The target is a bacterial cupin, with this sequence: MDESLIEIRDYTGAGYQPLIDYASWRVAVMRYSDPYAPEKIERVERHVETDEVFVLLAGQVTLFVGDGETRPERLVPQAMEPLKLYNVKQKVWHTILFSRDASVLIVENRDTGPHNTQFAALTPEQRGLVVETALRNGM

The starting binder is a nanobody of 117 residues: EVQLVESGGGLVQPGGSLRLSCAASGGTISTYDIGWFRQAPGKEREFVAAIGWKKGKTAYADSVKGRFTISADNSKNTAYLQMNSLKPEDTAVYYCAKFKGKIIDDWGQGTLVTVSS

Predicted complex (target, then binder):
């Protein structure tokens, strides 16, 4: 297929990969990677200039979200279901738990990166919630 | 696997300058974007500066604009952070990071910068 007619992309590597950038938006795929092993998830992030739409492509994924000015005051798990769109709102603290075979589609502003992303450490209780969720789900 | 090693930290007086280096091994800096972050005692890790490998586009935190300059030398697989007009509030452990888009792939070990008279 001529790329000028249909641009075709896939991704089978580990971790996050931007695949299609157009105008103001980006479509990426994120797959399991070792830095996202349940016991290594130590921080949440938030993007101050974009929402993020997540779609489950394969495996099991749980989003953890929280509101708060400098850190999440309460971290709420949301298991993803196939064929649903999950739009994590701008400035919402979040992290993501993957099964080893998991893959998600992500849609966000093209100009999203470290310069408009903030981080906060998880409390021991919040880290416990992530690890417990992973164990419960056989991750 | 690309690994990052920071160097150039130390003790410096207010108003002084330091140059931090982030050397990449096991791959090239041009396959990733490179950023600097810092973490002061009791605070969260915060963004300082970034440089994009494809476009050479730079970004800076407001607190360091005009004082810090990020650059990269692809032939040496090294990114640099030139820090001028240093202030006590710049005291932190500085981390180099490689990333794709919004996701940090890995961090260096950190290098301590202390600005004190």
């Amino acid at each position: 297929m001529d790329e000028s007619l249909i641009e075709i992309r896939d991704y089978t590597g580990a971790g996050y990969q931007p695949l299609i950038d157009y105008a103001s938006w980006r479509v990426a795929v994120m797959r399991y990677s070792d830095p996202y092993a349940p016991e290594k998830i130590e921080r949440v992030e938030r993007h101050v200039e974009t929402d993020e739409v997540f779609v489950l492509l394969a495996g099991q994924v749980t989003l953890f979200v929280g509101d708060g000015e400098t850190r999440p005051e309460r971290l709420v798990p949301q298991a993803m279901e196939p064929l649903k769109l999950y739009n994590v709102k701008q400035k919402v603290w979040h992290t993501i738990l993957f099964s080893r075979d998991a893959s998600v589609l992500i849609v966000e502003n093209r100009d999203t990166g470290p310069h408009n992303t903030q981080f906060a450490a998880l409390t021991p209780e919040q880290r416990g919630l992530v690890v417990e969720t992973a164990l419960r789900n056989g991750m | 696997e690309v690994q990052l090693v920071e160097s150039g930290g130390g003790l410096v007086q207010p108003g002084g300058s330091l140059r931090l280096s982030c050397a990449a091994s096991g791959g090239t800096i041009s396959t990733y974007d490179i950023g600097w972050f810092r973490q002061a005692p009791g605070k969260e890790r915060e963004f300082v500066a970034a440089i994009g490998w494809k476009k050479g586009k730079t970004a800076y935190a407001d607190s360091v604009k005009g004082r810090f300059t990020i650059s990269a030398d692809n032939s040496k697989n090294t990114a640099y952070l030139q820090m001028n007009s240093l202030k006590p509030e710049d005291t932190a452990v500085y981390y180099c990071a490689k990333f794709k888009g919004k996701i940090i792939d890995d961090w260096g070990q950190g290098t301590l910068v202390t600005v004190s008279s």

We number each chain sequentially, so the nanobody's positions do not follow an antibody scheme. Structures and outcomes are all computed, by a model that predicts and scores each complex, and nothing is measured at the bench.

Let's look at the site. The target's strands supply residues including Y16, Q17, R26, M30, R43, E45, H47 and F119, and its loops supply P35, Y36 and the stretch from D111 to H115. At the start, the binder's CDR3 lies against Y16, Q17 and M30, while its framework residues F37 and F47 together cover the target's P114, H115 and F119. We compare each candidate with the template, the best design up to that point.

## Candidate 1: K100A

We begin in CDR3 with K100A, which is predicted to bind worse. In the template, K100 forms a hydrogen bond with the target's Q17. Alanine has neither the reach nor a side-chain donor, and the model can no longer place the binder with confidence. This suggests that some contact with Q17 helps position the loop.

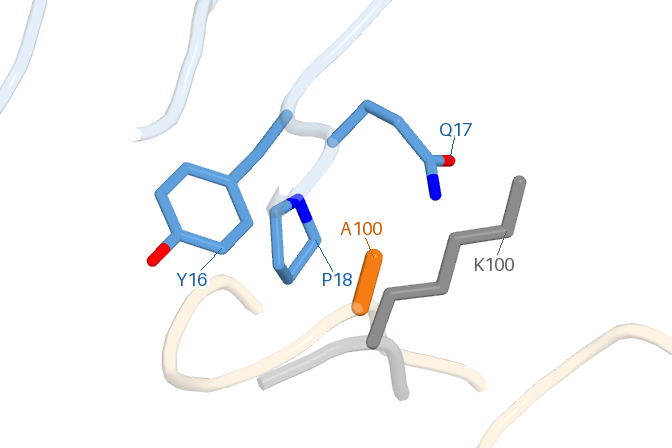
K100A beside the target's Y16, Q17 and P18, with the old side chain in gray, the new one in orange and target residues in blue. Throughout, dashed lines are the polar contacts of just the one model drawn; a bond that most other predictions lack is treated as absent in the text.

## Candidate 2: K55S, K57R, A59N

Three CDR2 substitutions, K55S, K57R and A59N, together leave the score about level. Serine removes a positive charge near the target's R110, arginine finds no lasting partner where lysine grazed D111, and asparagine rests on H115 as alanine did. Meanwhile the binder's F37 loses the target's F119, and its E44 loses A120 and A121. Relieved repulsion may be offsetting lost framework contacts.

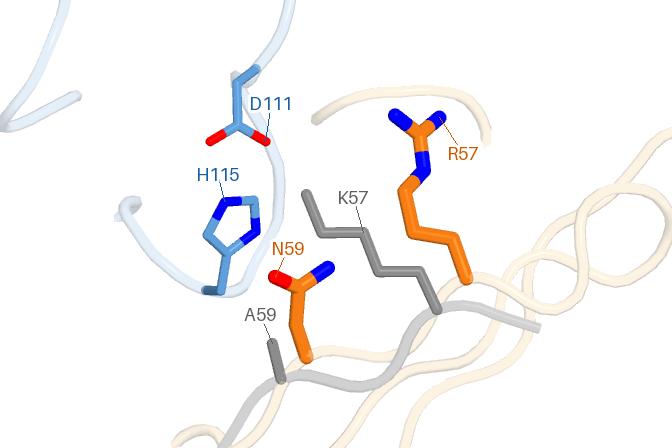
A59N and K57R, shown with the target's D111 and H115.

## Candidate 3: K57R

Taken alone, K57R gives a poorer predicted binder. The lysine only brushes the target's D111, and although arginine keeps the charge, no reliable binding position emerges. So faint a contact does not explain the drop. Notice that the same substitution is tolerated in the previous candidate, so its effect seems to depend on context.

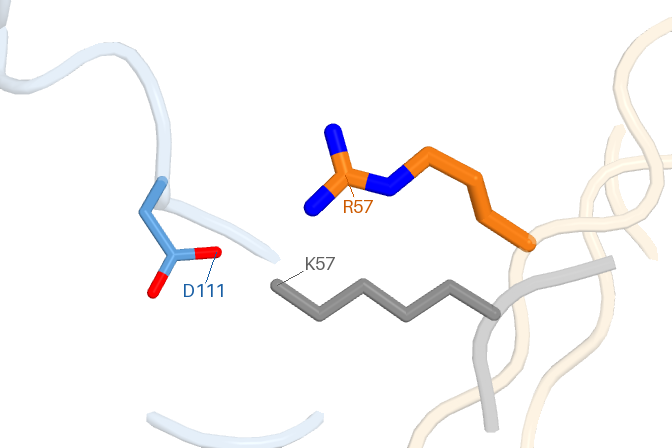
K57R and the target's D111.

## Candidate 4: A59G

With A59G, predicted binding is essentially unchanged. Removing the methyl group ends this position's contact with the target's H115. In CDR3, K102 also stops packing against the target's E52, and I103 against M30. Apparently these contacts can go at little cost.

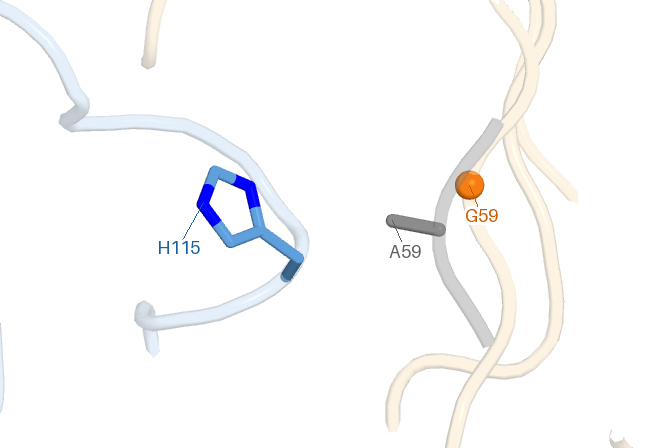
A59G next to the target's H115.

## Candidate 5: K57H, K100F, I103L

The combination of K57H, K100F and I103L is comparable to the template by the score. The binder shifts on the target. H57 holds no steady contact, F100 lies against the target's Q17 and P18 in place of the hydrogen bond, and L103 leaves Y16 and M30 for F119. The binder's A50 and F99 gain contacts, while its E44 loses some. An aromatic ring may offer another way to hold Q17, though three substitutions and a shift make that uncertain.

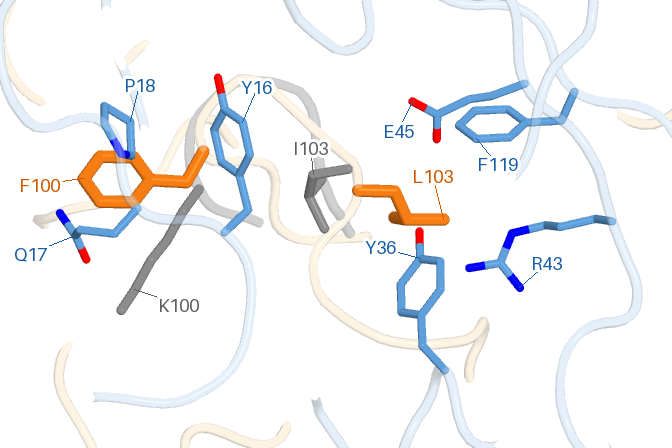
I103L and K100F among the target's Y16, Q17, P18, Y36, R43, E45 and F119.

## Candidate 6: I103L

I103L by itself makes no real difference to predicted binding. Leucine keeps isoleucine's contacts with the target's Y16 and M30 and also reaches Y36. Either aliphatic side chain suits these aromatic and sulfur-containing neighbors, but the added contact earns nothing. Our template is still the starting design.

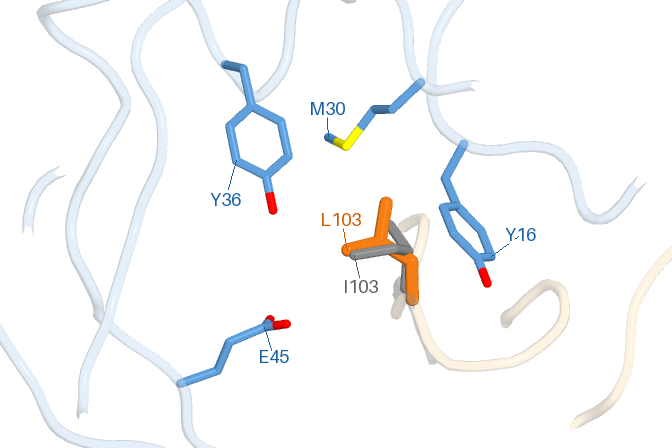
I103L with the target's Y16, M30, Y36 and E45.

## Candidate 7: A59L, G101S, I103L

Next come A59L, G101S and I103L, and this candidate is inferior by the score. The model settles on no dependable complex. Since I103L is neutral alone, suspicion falls on the other two. Leucine may crowd the target's H115, or serine may not fit where G101 passes close to Y16, P18, R26 and T112 through P114. We cannot separate the possibilities here.

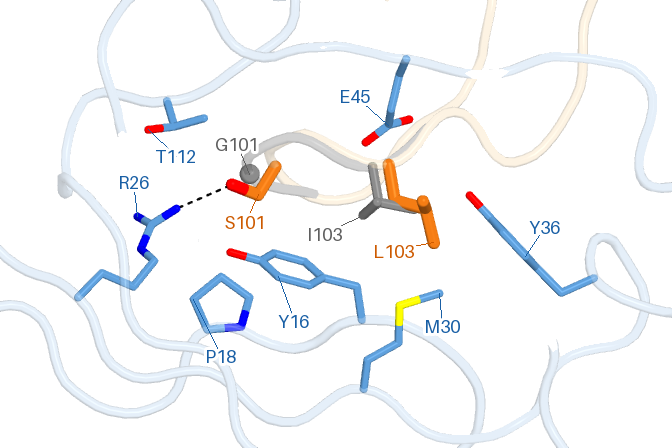
G101S and I103L, drawn with the target's Y16, P18, R26, M30, Y36, E45 and T112.

## Candidate 8: I103V

I103V is predicted to stabilize the complex, and it becomes the template. Valine is one carbon smaller than isoleucine, yet it keeps the target's Y16 and M30 and adds Y36. Leucine touches the same residues without benefit, so the contacts alone do not account for the gain. Perhaps the compact, branched side chain sits more comfortably among them.

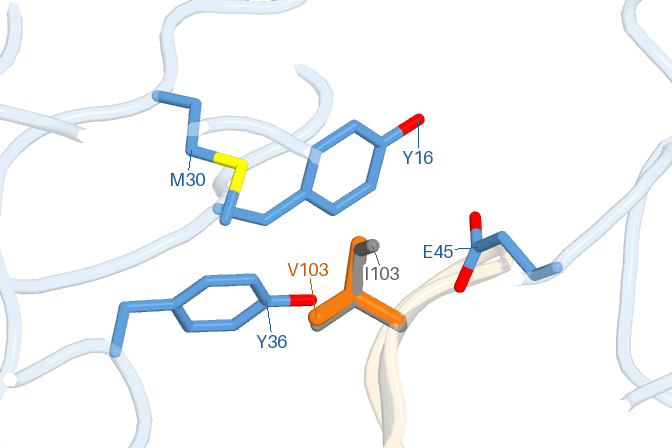
I103V with the target's Y16, M30, Y36 and E45.

## Candidate 9: F99H, K102V, V103L

Changing CDR3 with F99H, K102V and V103L yields a far poorer predicted binder. In the template, F99 rests on the target's P114, K102 forms salt bridges with the target's E45 and E52, and V103 meets Y16, M30 and Y36. Now the binder has no convincing placement. A more polar ring against proline, a nonpolar group facing glutamates and the loss of valine at 103 could each contribute.

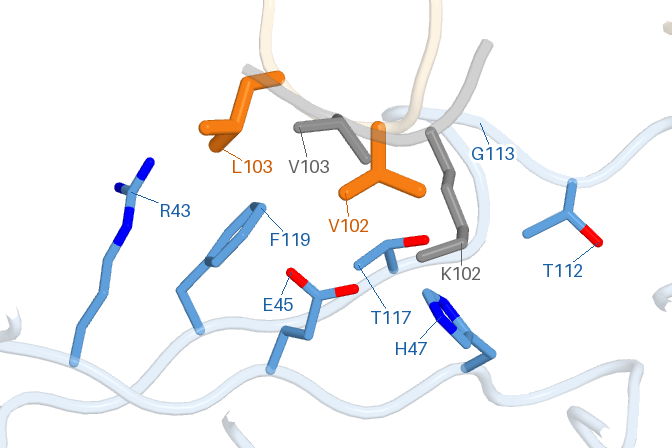
K102V and V103L near the target's R43, E45, H47, T112, G113, T117 and F119.

## Candidate 10: K102S

The single substitution K102S is superior by the score, so we carry it forward. Lysine reaches among the target's Y16, H47, E108 and T112 and pairs with its E45 and E52. Serine gives up those salt bridges, hydrogen bonds to E45 and nestles against G113 and T117. The binder's K100 also gains contact with Y16.

Why might losing salt bridges help? Burying a long, charged side chain costs both hydration and flexibility. A small hydroxyl may satisfy the glutamate more cheaply.

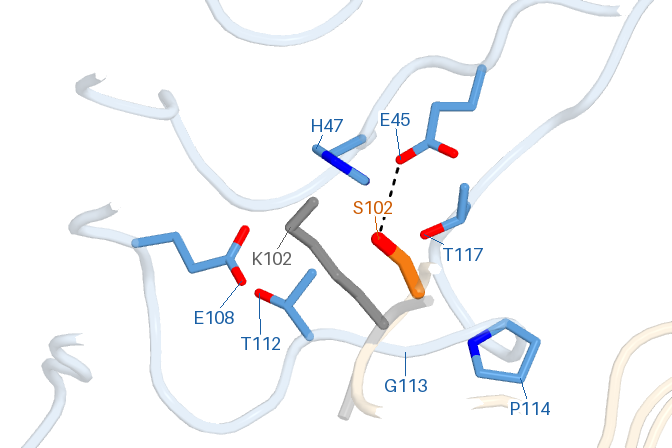
K102S surrounded by the target's E45, H47, E108, T112, G113, P114 and T117.

## Candidate 11: G101M

G101M is predicted to destabilize the complex severely. Glycine lightly touches the target's Y16, R26, T112, G113 and P114, and with methionine the model finds no trustworthy arrangement. Light contacts need not mean spare room. The loop may need the absence of a side chain here, or a backbone shape that glycine adopts easily.

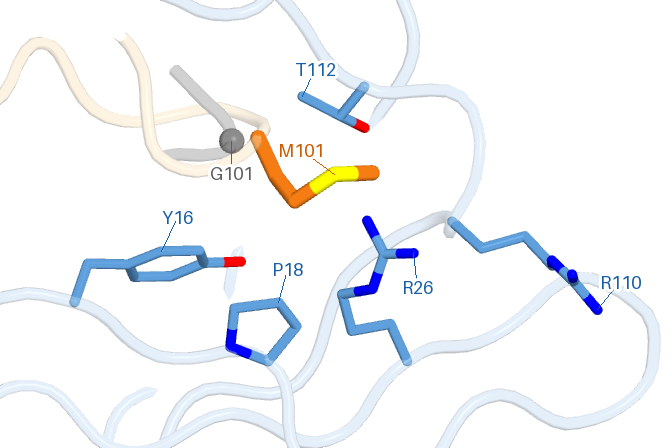
G101M with the target's Y16, P18, R26, R110 and T112.

## Candidate 12: G52S, K55S, D105E

Together, G52S, K55S and D105E make a better predicted binder, and all three enter the template. In CDR2, where G52 has no stable contact, serine now lies against the target's H115 and hydrogen bonds to it. S55 gives up the salt bridge that K55 makes with the target's D111 in the preceding template. In CDR3, E105 just skims P35, as aspartate did. The bond between hydroxyl and histidine is a plausible source of the gain, but no candidate isolates it.

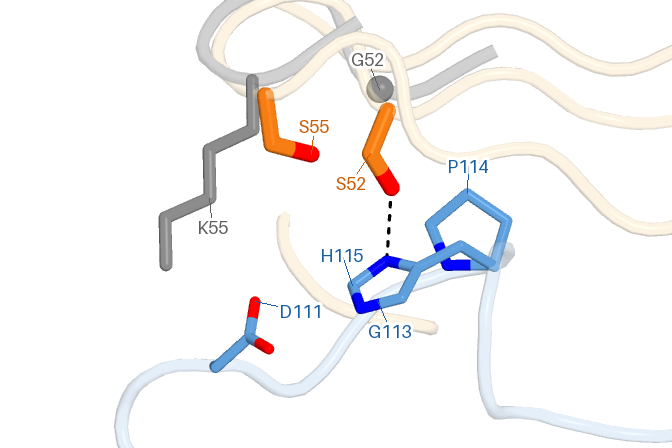
G52S and K55S along the target's D111, G113, P114 and H115.

## Candidate 13: G101Y

With G101Y, the design is predicted to bind much worse. Tyrosine does pack against the target's Y16, P18 and R26, which glycine at most grazes, but the binder's S52 loses its packing against H115. As with methionine, bulk at 101 probably disturbs how the binder sits, and the new contacts do not make up for it.

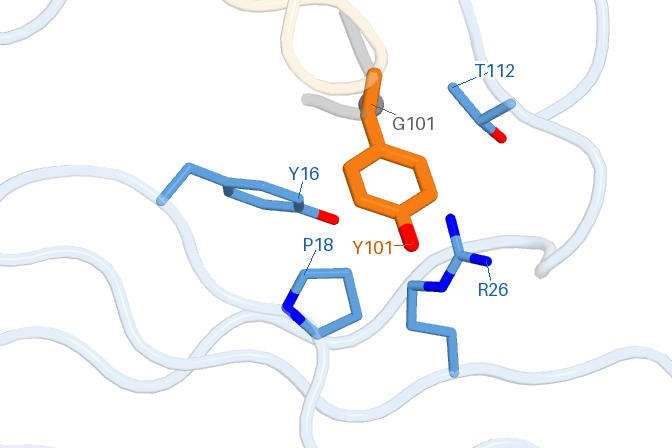
G101Y beside the target's Y16, P18, R26 and T112.

## Candidate 14: S52Y

S52Y scores about the same as the template, which we keep. Tyrosine retains a hydrogen bond to the target's H115, adds one to its backbone and spreads over G113 and P114. The binder shifts, however. Its F37 gains the target's P114 and its E44 trades A121 for R71 and A120, while its D33 loses P114 and its F47 loses F119. The gains and losses seem to cancel.

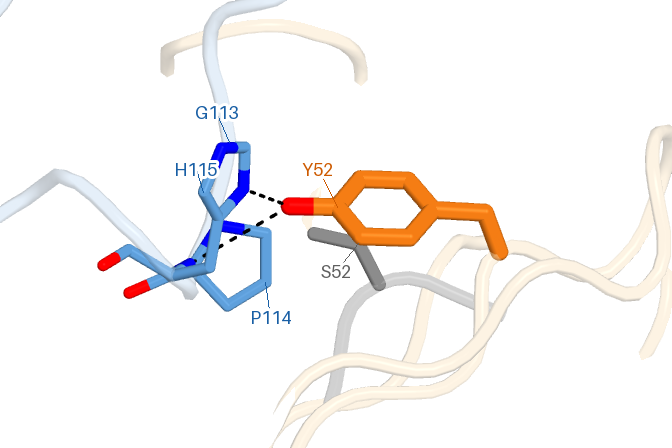
S52Y with the target's G113, P114 and H115.

## Candidate 15: F99T, G101S, S102T

The CDR3 set F99T, G101S and S102T is far inferior by the score, and the binder's position becomes uncertain. T99 removes the ring that covers the target's P114 and F119, and S101 adds a side chain where glycine lies close to the target. T102 keeps a hydroxyl but adds a methyl group near the target's E45 and T117. The outcome fits the other results at 101, though we cannot assign it to one substitution.

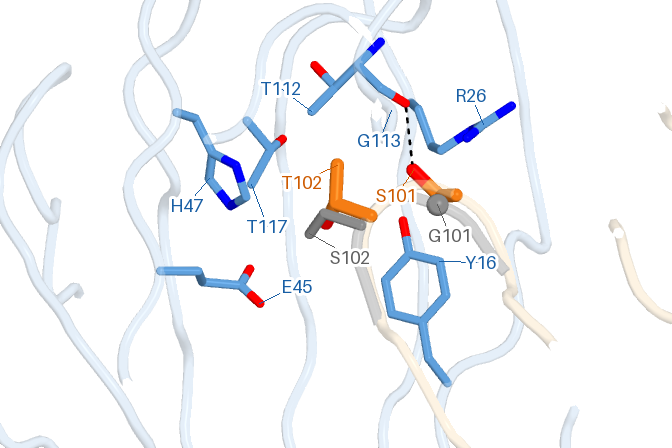
S102T and G101S among the target's Y16, R26, E45, H47, T112, G113 and T117.

## Candidate 16: V103K

V103K leaves predicted binding about where it is, and valine stays. Lysine's hydrocarbon stem keeps the target's Y16 and M30 but not Y36, and its amine forms salt bridges with the target's E45 and E52. The binder's R45 also comes close to the like-charged R43 of the target. That repulsion and the cost of burying a charge may offset the new pairs.

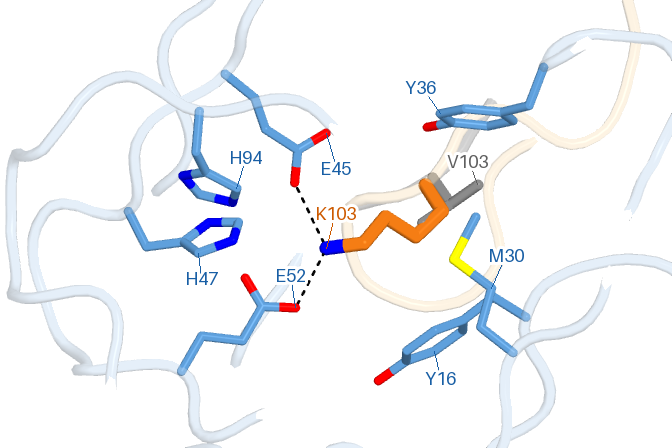
V103K with the target's Y16, M30, Y36, E45, H47, E52 and H94.

## The design and what the target wants

The best design is candidate 12, which carries G52S, K55S, K102S, I103V and D105E. It is predicted to bind far better than the start, and its interface is modelled with confidence.

Here is its sequence: EVQLVESGGGLVQPGGSLRLSCAASGGTISTYDIGWFRQAPGKEREFVAAISWKSGKTAYADSVKGRFTISADNSKNTAYLQMNSLKPEDTAVYYCAKFKGSVIEDWGQGTLVTVSS

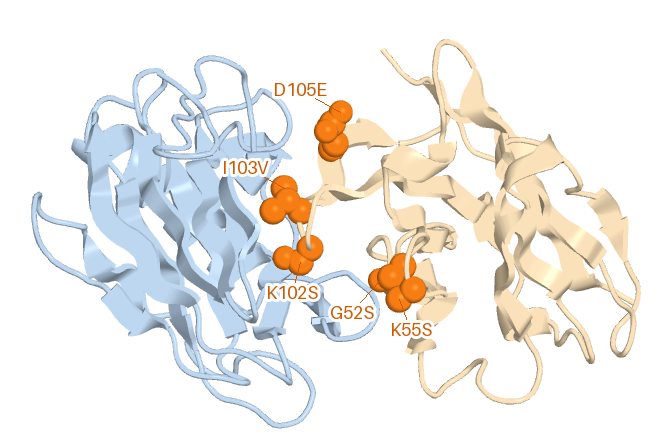
The whole final complex, with the target in pale blue, the binder in pale orange and the side chains that differ from the start as orange spheres.

So what do the predictions favor? In CDR3, they favor a side chain at 100 that reaches the target's Q17, as lysine does, followed by glycine at 101. Position 102 does best with a small hydroxyl facing the target's E45, and 103 with a compact valine against Y16, M30 and Y36.

The target's P114 and F119 are covered by the binder's aromatic F37, F47 and F99, with D33 and A50 also on P114, while the binder's I104 and W107 lie against the target's R43. These roles rest mainly on the modelled structure, since none of these positions is changed alone. In CDR2, the favored design offers a hydroxyl at 52 to the target's H115, and its K57 pairs with D111.

The predictions argue against any side chain at 101, against trimming 100 to alanine and against K57R alone, and they suggest caution in replacing F99. Extra salt bridges and larger contact surfaces bring no dependable gain. At this site, the predictions favor small side chains that fit closely.